Client: The target is methylmalonyl CoA epimerase.

Target sequence: MSLCKIPCLFHKKIHSHLALRRAHSTSAPLHQGIPGSLWKLGKLNHIAIAVPDMDKATALYRDVLGATVSEKVPLPEHGVYTVFVELGNTKLELLHPLGDKSPISGFLQKNKAGGMHHICIEVSTRK

Starting minibinder: MRIFLMFPFFKDDGRNFVRQEVVVQSDEDPDDVRVVGTFVMQLDGATRDDVVELLRRGREVVDEVEAQ

Predicted structure:
């Protein structure tokens, strides 16, 4: 089944102006260890991997490694094709460019073999 | 709501960076996803203190969202 839509839902009009929240932490000097709250991050939701050839990457995971993989889903508003690979304790999100404005195209130009595009951690909501 | 920390990696001018995005997803509408905070750190030469500061800034945004 498709467990894979959550990362693709991050498409809502993220503009650099909204994305650049000015945050000037003035708690300097840092003189303490890591606050306990920083380590309550919950779980690794997925790791996204940009791939130059989606069919070859999918075949590796499905046919050689025996993983369960999703169908390929086009997400034109995000500029990607996506496939999820289930690893049991987390999942991989394979990304390949879709369309002229894909954010993945620039990544692949600088990393021709592909690579880790992003990590997504779900924060614990115990509050 | 569900809160995520997204960490895209990117290169700019031959240097390596990570962006921290604080993302909120509605329980009632899973398609309602908003980025509510963004911070960037250069990875080349980053120290432990630099990483802690990045995460602290992200945590402050999480705390603000949860207080609302």
């Amino acid at each position: 089944m498709s467990l894979c839509k959550i990362p693709c839902l991050f498409h809502k009009k993220i503009h650099s102006h909204l994305a650049l929240r000015r945050a000037h932490s003035t708690s300097a000097p840092l003189h303490q260890g890591i606050p306990g709250s920083l380590w309550k991050l919950g779980k690794l939701n997925h790791i996204a991997i940009a791939v130059p050839d989606m069919d070859k990457a999918t075949a590796l995971y499905r046919d050689v490694l025996g993983a369960t993989v999703s169908e390929k889903v086009p997400l034109p508003e995000h500029g990607v094709y996506t496939v999820f690979v289930e690893l049991g304790n987390t999942k991989l999100e394979l990304l390949h460019p879709l369309g002229d404005k894909s954010p993945i195209s620039g990544f692949l130009q600088k990393n021709k073999a592909g690579g880790m595009h992003h990590i997504c951690i779900e924060v614990s909501t115990r509050k | 709501m569900r809160i995520f920390l997204m960490f895209p990696f990117f290169k700019d001018d031959g240097r390596n960076f990570v962006r921290q995005e604080v993302v909120v997803q509605s329980d009632e509408d899973p398609d309602d996803v908003r980025v509510v905070g963004t911070f960037v750190m250069q990875l080349d030469g980053a120290t432990r203190d630099d990483v802690v500061e990045l995460l602290r800034r992200g945590r402050e945004v999480v705390d603000e969202v949860e207080a609302q």

Consultant: Every structure and binding outcome here is a computed prediction, not a measurement.

Client: What do p.Phe4Leu, p.Val23Asp and p.Arg59Tyr do to the binder?

Consultant: Predicted affinity falls sharply, so the starting design stays. Binder Phe4, on the first strand, originally rests against target Cys120 and Glu122, while Val23 and Arg59 make little or no contact. The variant cannot be placed reliably, leaving the cause open.

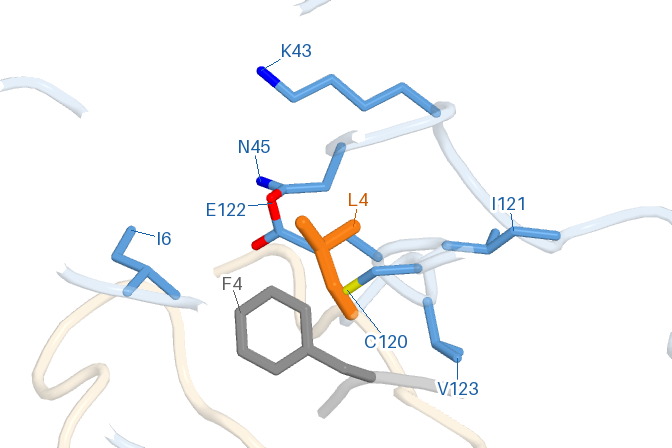
The p.Phe4Leu variant is overlaid on the earlier pose, old side chain gray and new orange, with target residues including Cys120 and Glu122 blue. Only one of the repeated predictions is pictured each time, with dashes for its possible hydrogen bonds; some don't hold up in repeat predictions, and the text doesn't count them.

Client: What about p.Met6His with p.Asp63His?

Consultant: They are predicted to destabilize the complex and are dropped. Binder His6 hydrogen-bonds to target His118 but lacks methionine's contact with Cys120. The binder's helix also loses its Asp63 salt bridge to target Lys127. These losses may outweigh the new bond.

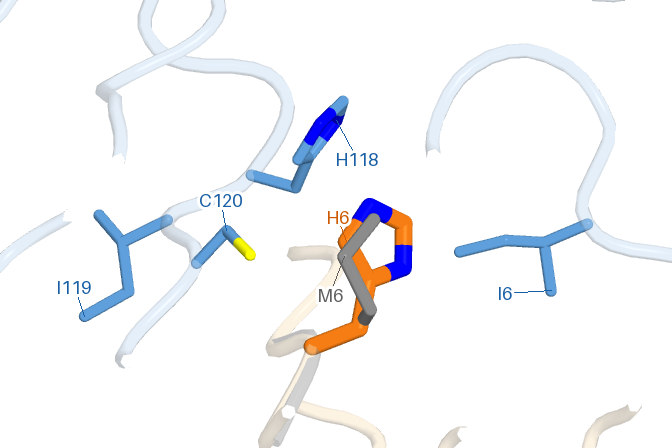
Target His118 and Cys120 appear with p.Met6His, the old binder overlaid on the new pose.

Client: And p.Leu5Val, p.Phe7Trp and p.Arg59Lys?

Consultant: Predicted affinity drops far below the starting design's. Binder Leu5 and Phe7 originally pair with target Ile121 and Ile119 through backbone hydrogen bonds, as strands do in a sheet. Resizing their side chains might disturb that pairing, but no dependable pose emerges to show it.

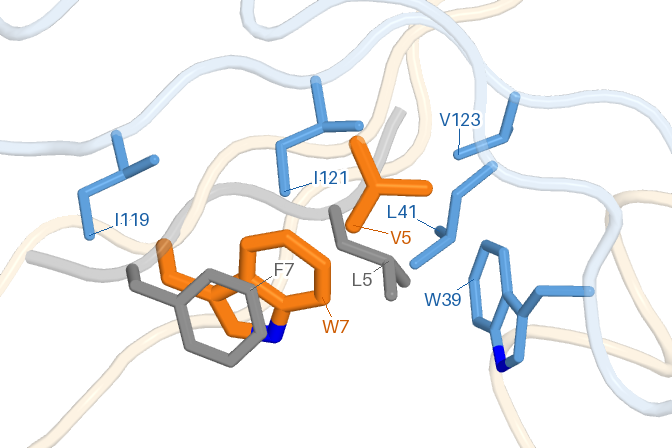
The mutations p.Leu5Val and p.Phe7Trp are shown with target Ile119, Ile121 and Val123.

Client: How do p.Met1Pro, p.Leu5Tyr and p.Pro8Tyr fare?

Consultant: Predicted affinity rises, making this the best design so far. Binder Tyr5 keeps leucine's contacts and also reaches target Leu41. Binder Tyr8 lies against target His117 as well as His118, while Pro1 has no lasting contact. The rings plausibly cover more surface, and tyrosine generally suits a strand better than proline, though no mutation can take sole credit.

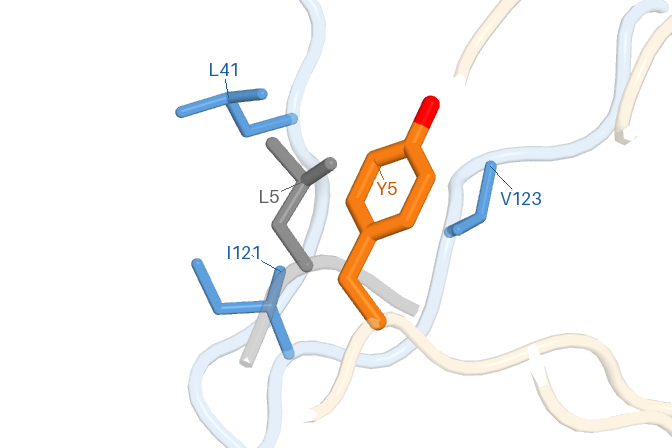
Target Leu41, Ile121 and Val123 accompany p.Leu5Tyr.

Client: Building on that, what of p.Phe4Ile, p.Tyr8Trp and p.Phe9Leu?

Consultant: A large destabilization is predicted, so none is kept. The replaced binder rings cover much of the target strand from Met116 to Glu122. Their shapes may matter, but the variant's placement is too uncertain to tell.

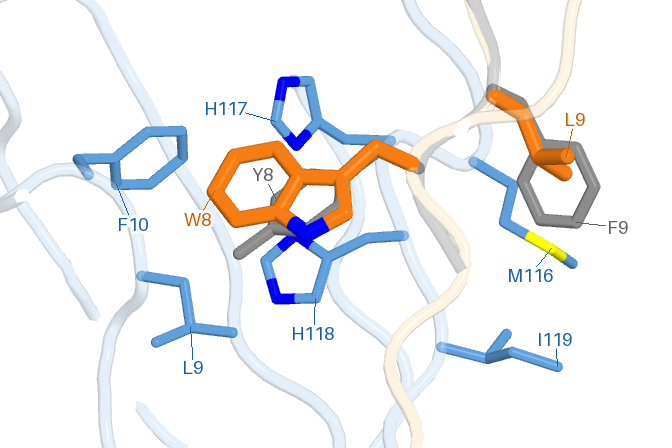
Overlaid on the earlier pose, p.Tyr8Trp and p.Phe9Leu appear with target Met116 through Ile119.

Client: Suppose the mutations are p.Phe4Leu, p.Phe9Trp and p.Glu66Pro?

Consultant: Predicted affinity falls steeply, and they are discarded. Binder Leu4 loses phenylalanine's reach to target Ile6 and Ile121. Binder Trp9 retains target Ile119 but gives up Met116, His118 and the backbone bond to His117. Proline could also fray the end of the binder's helix.

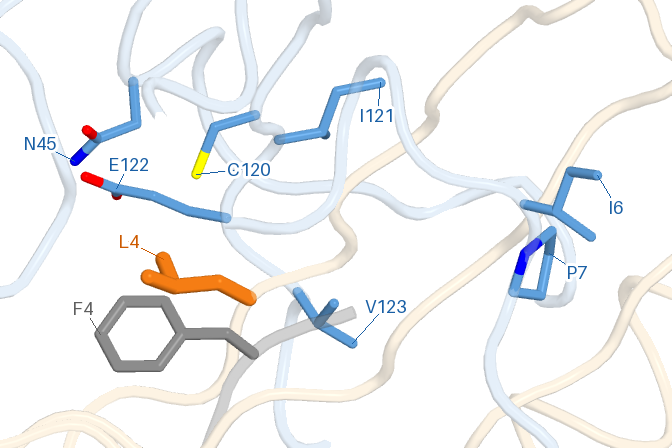
Here p.Phe4Leu is drawn with target Ile6, Cys120, Ile121 and Glu122.

Client: What happens with p.Phe39Ser and p.Arg57Tyr?

Consultant: The pair is predicted to stabilize the complex and carries forward. Binder position 39, on the third strand, loses its contact with target Leu18, and both new side chains merely graze target Arg21. The binder shifts, but the contacts don't explain the gain.

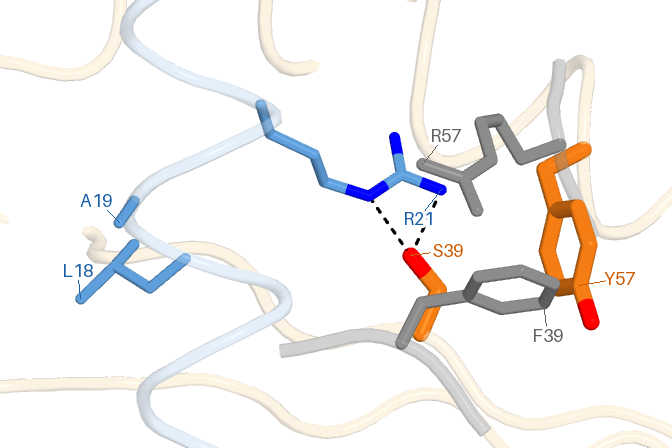
Target Leu18, Ala19 and Arg21 are shown with p.Arg57Tyr and p.Phe39Ser.

Client: And then p.Ser39Phe, p.Asp44Glu and p.Arg48Leu?

Consultant: Predicted affinity rises, and this becomes the best design so far. The restored binder Phe39 now leans on target Arg21, and binder Lys11 settles against target Lys110. Binder Glu44 has no stable partner, and Leu48 only brushes target Leu30. An aromatic face can suit arginine, though that contribution isn't isolated.

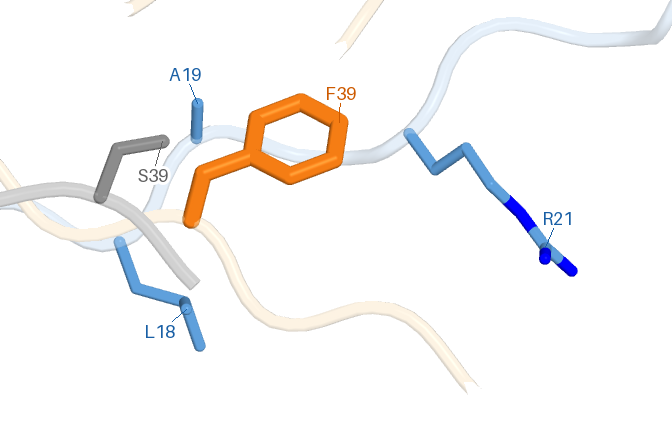
The mutation p.Ser39Phe appears with target Leu18, Ala19 and Arg21.

Client: How about p.Glu53Val plus p.Glu66Tyr?

Consultant: They are predicted to destabilize the complex greatly and are set aside. Binder Glu53 lies against target Arg21, a contact valine loses, perhaps along with a favorable charge attraction. Binder Tyr66 reaches target Arg126, but the shifted first strand loses contacts with target Leu41 and Lys110.

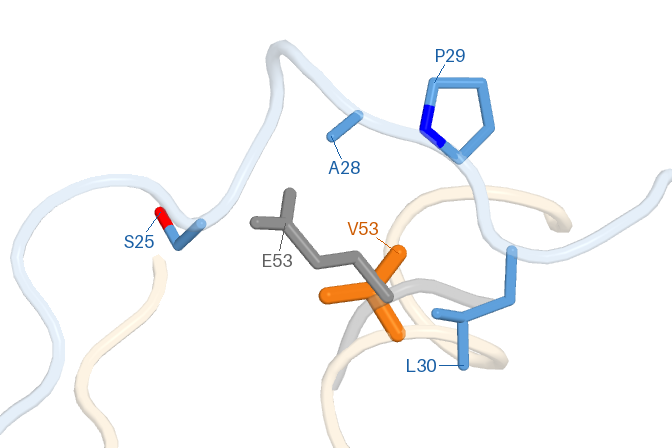
With the old binder overlaid on the new pose, p.Glu53Val is shown with target Ser25, Pro29 and Leu30.

Client: What comes of p.Phe9Met, p.Leu48Lys and p.Arg59Asn?

Consultant: Predicted affinity falls far below that of the best design so far. Binder Met9 keeps the backbone bond to target His117 but loses the ring's packing against Met116, His118 and Ile119. The other mutated positions remain peripheral, suggesting that a flexible chain replaces this ring poorly.

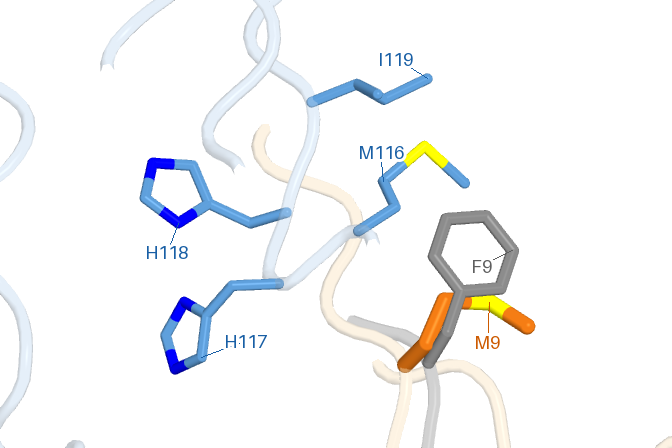
Target Met116 through Ile119 are drawn with p.Phe9Met.

Client: What do p.Tyr5Phe and p.Val35Tyr give?

Consultant: A large fall in predicted affinity, so neither stays. Binder Phe5 keeps its backbone pairing but meets target Trp39 instead of Leu41, while binder Tyr35 gains contact with target Lys12. Either the missing hydroxyl or the added bulk could be moving the binder.

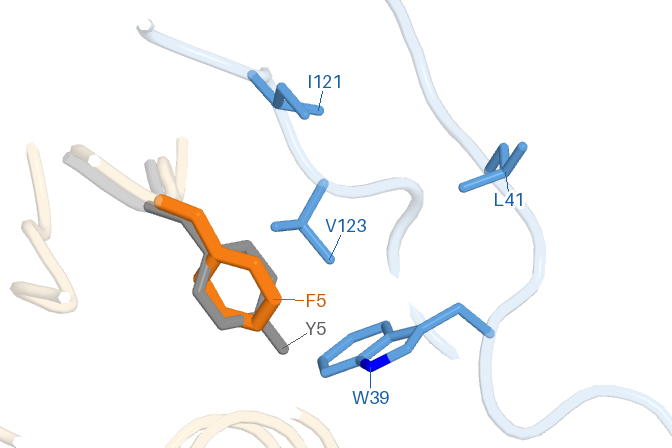
The view shows p.Tyr5Phe with target Trp39, Leu41 and Val123.

Client: And p.Arg2His with p.Lys11Tyr?

Consultant: The complex is predicted to be strongly destabilized, and both are dropped. Binder His2 loses arginine's salt bridge to target Glu122. Binder Tyr11 only skims target Lys110, where lysine offered packing and a backbone hydrogen bond. Long, flexible side chains may fit these strand ends better.

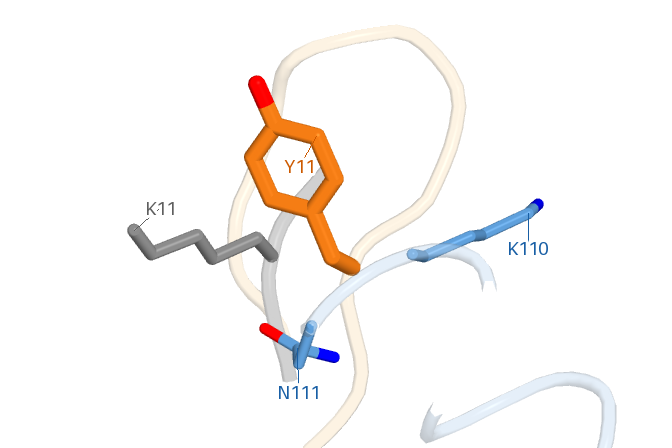
Target Lys110 and Asn111 appear with p.Lys11Tyr.

Client: Where do p.Tyr5Leu, p.Met6Glu and p.Arg56Glu lead?

Consultant: To much lower predicted affinity, leaving the best design so far unchanged. Binder Leu5 trades target Leu41 for Trp39, as phenylalanine did. Binder Glu6 keeps target Cys120 but loses His118, and burying its charge may be costly. Binder Glu56 gains firmer contact with target Leu38, apparently without compensating.

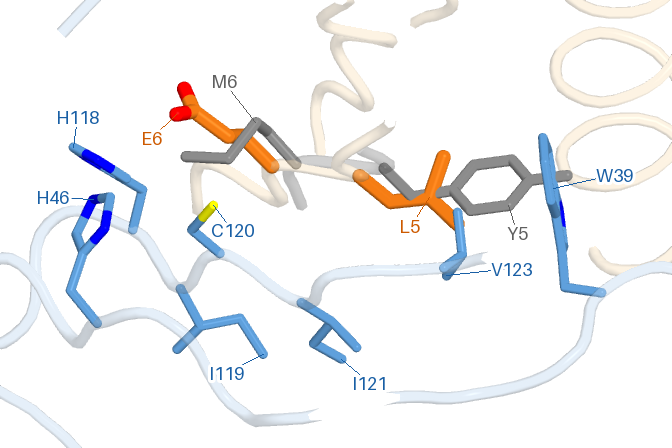
Target Trp39, His118 and Cys120 accompany p.Tyr5Leu and p.Met6Glu, with the old binder overlaid on the new pose.

Client: What about p.Phe9Tyr, p.Asp31Met and p.Tyr57Phe?

Consultant: Predicted affinity plunges, so these aren't adopted. Binder Tyr9 holds none of phenylalanine's contacts, possibly because its hydroxyl is poorly accommodated. In the shifted pose, binder Met31 finds target Leu75, but binder Phe57 has no steady partner and Lys11 releases target Lys110.

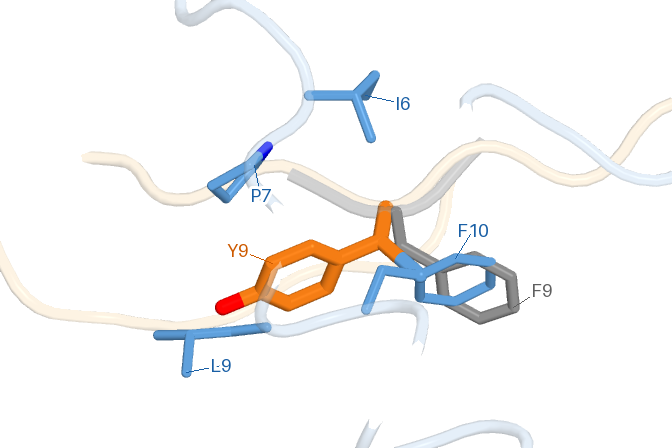
The old binder is overlaid on the new pose to show p.Phe9Tyr with target Ile6, Pro7, Leu9 and Phe10.

Client: How does the design with p.Tyr57Val and p.Arg59Leu compare?

Consultant: Its predicted affinity falls, and it isn't kept. Binder Val57 loses a faint touch on target His17, while binder Leu59 settles against target Ser37 and Lys40. Meanwhile binder Phe4 and Phe7 leave target Ile121 and Leu41, so the helix may gain at the strand's expense.

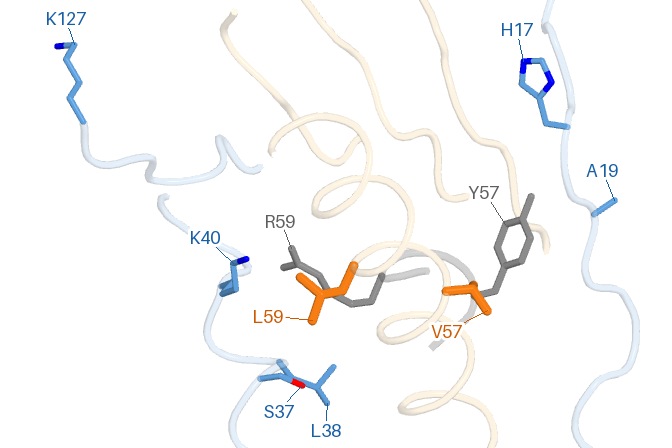
Both p.Arg59Leu and p.Tyr57Val are drawn with target His17, Ser37 and Lys40.

Client: And p.Asp50Glu with p.Arg59Gln?

Consultant: These are predicted to destabilize the complex and are left out. Binder Asp50 hydrogen-bonds to target His24, and the longer glutamate loses that contact, suggesting that reach matters. Binder Gln59 bonds to the backbone of target Ser37, but binder Phe4 and Phe7 again lose the same packing.

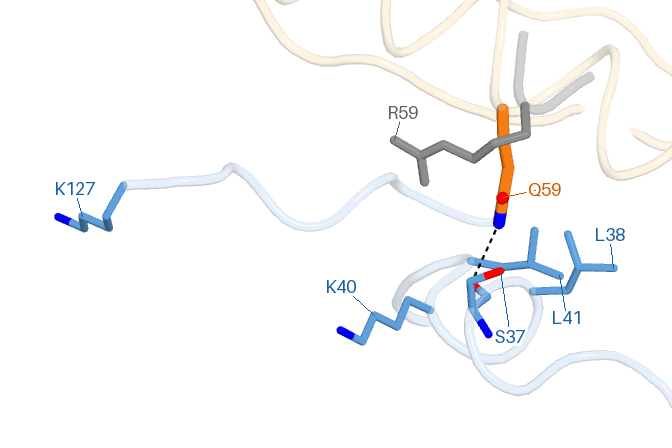
Target Ser37, Leu38 and Lys40 are shown with p.Arg59Gln.

Client: What follows from p.Ile3Leu, p.Asp31Glu and p.Thr38Ile?

Consultant: Predicted affinity falls heavily, so none carries forward. Binder Leu3 preserves the contacts with target Val123, and binder Glu31 gains a salt bridge to target Lys5. However, binder Ile38 loses threonine's contact with target Leu18, and first-strand packing against target Leu41 and Lys110 disappears, which may outweigh the gains.

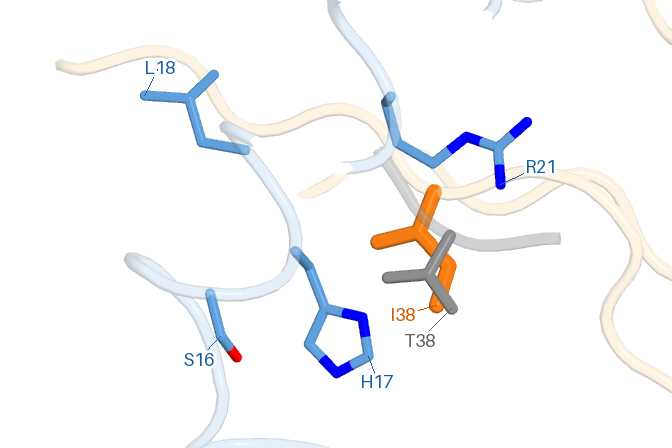
The mutation p.Thr38Ile appears with target His17 and Leu18.

Client: Which design is best overall?

Consultant: The one carrying p.Met1Pro, p.Leu5Tyr, p.Pro8Tyr, p.Asp44Glu, p.Arg48Leu and p.Arg57Tyr, with Phe39 restored. Its predicted affinity is far above the starting design's, and its interface is modeled with confidence.

Its sequence: PRIFYMFYFFKDDGRNFVRQEVVVQSDEDPDDVRVVGTFVMQLEGATLDDVVELLRYGREVVDEVEAQ

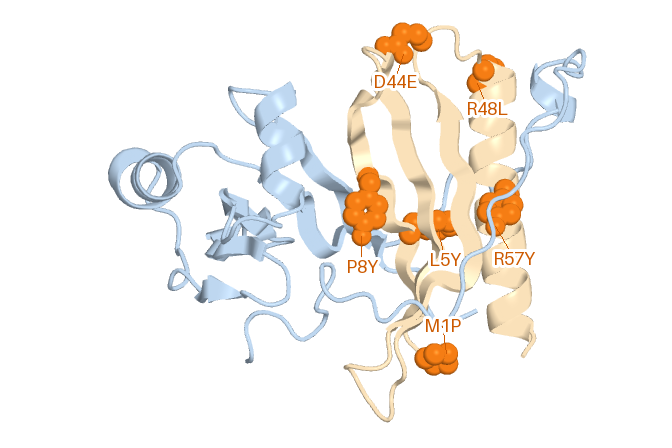
The whole final complex shows the target in pale blue, the binder in pale orange and side chains that differ from the start as orange spheres.

Client: So what does this target want from a binder?

Consultant: The predictions favor a paired strand, with binder positions 3, 5, 7 and 9 making backbone bonds to target Val123, Ile121, Ile119 and His117. Along it they favor aromatics: binder Phe4 over target Cys120 to Glu122, Tyr5 and Phe7 against target Leu41, Tyr8 against target His117 and His118, and Phe9 against target Met116, His118 and Ile119. Binder Ile3 and Met6 add nonpolar packing, while at the ends Arg2 supplies a positive charge for target Glu122 and Lys11 meets target Lys110.

Beyond that strand, the favored binder sets Thr38 against target Leu18, Phe39 and Glu53 against target Arg21, and the short Asp50 against target His24. Its nonpolar Val52, Leu55 and Val62 cover hydrophobic target residues including Leu38, Trp39 and Val123.

The predictions argue against replacing binder Phe4, Tyr5 or Phe9, even with close relatives, or making Met6 polar. Every design replacing binder Arg59 also fares worse, despite its sparse contacts. Because the mutations come in groups, these preferences are inferences, but new peripheral contacts repeatedly fail to raise predicted affinity when the first strand's packing is disturbed.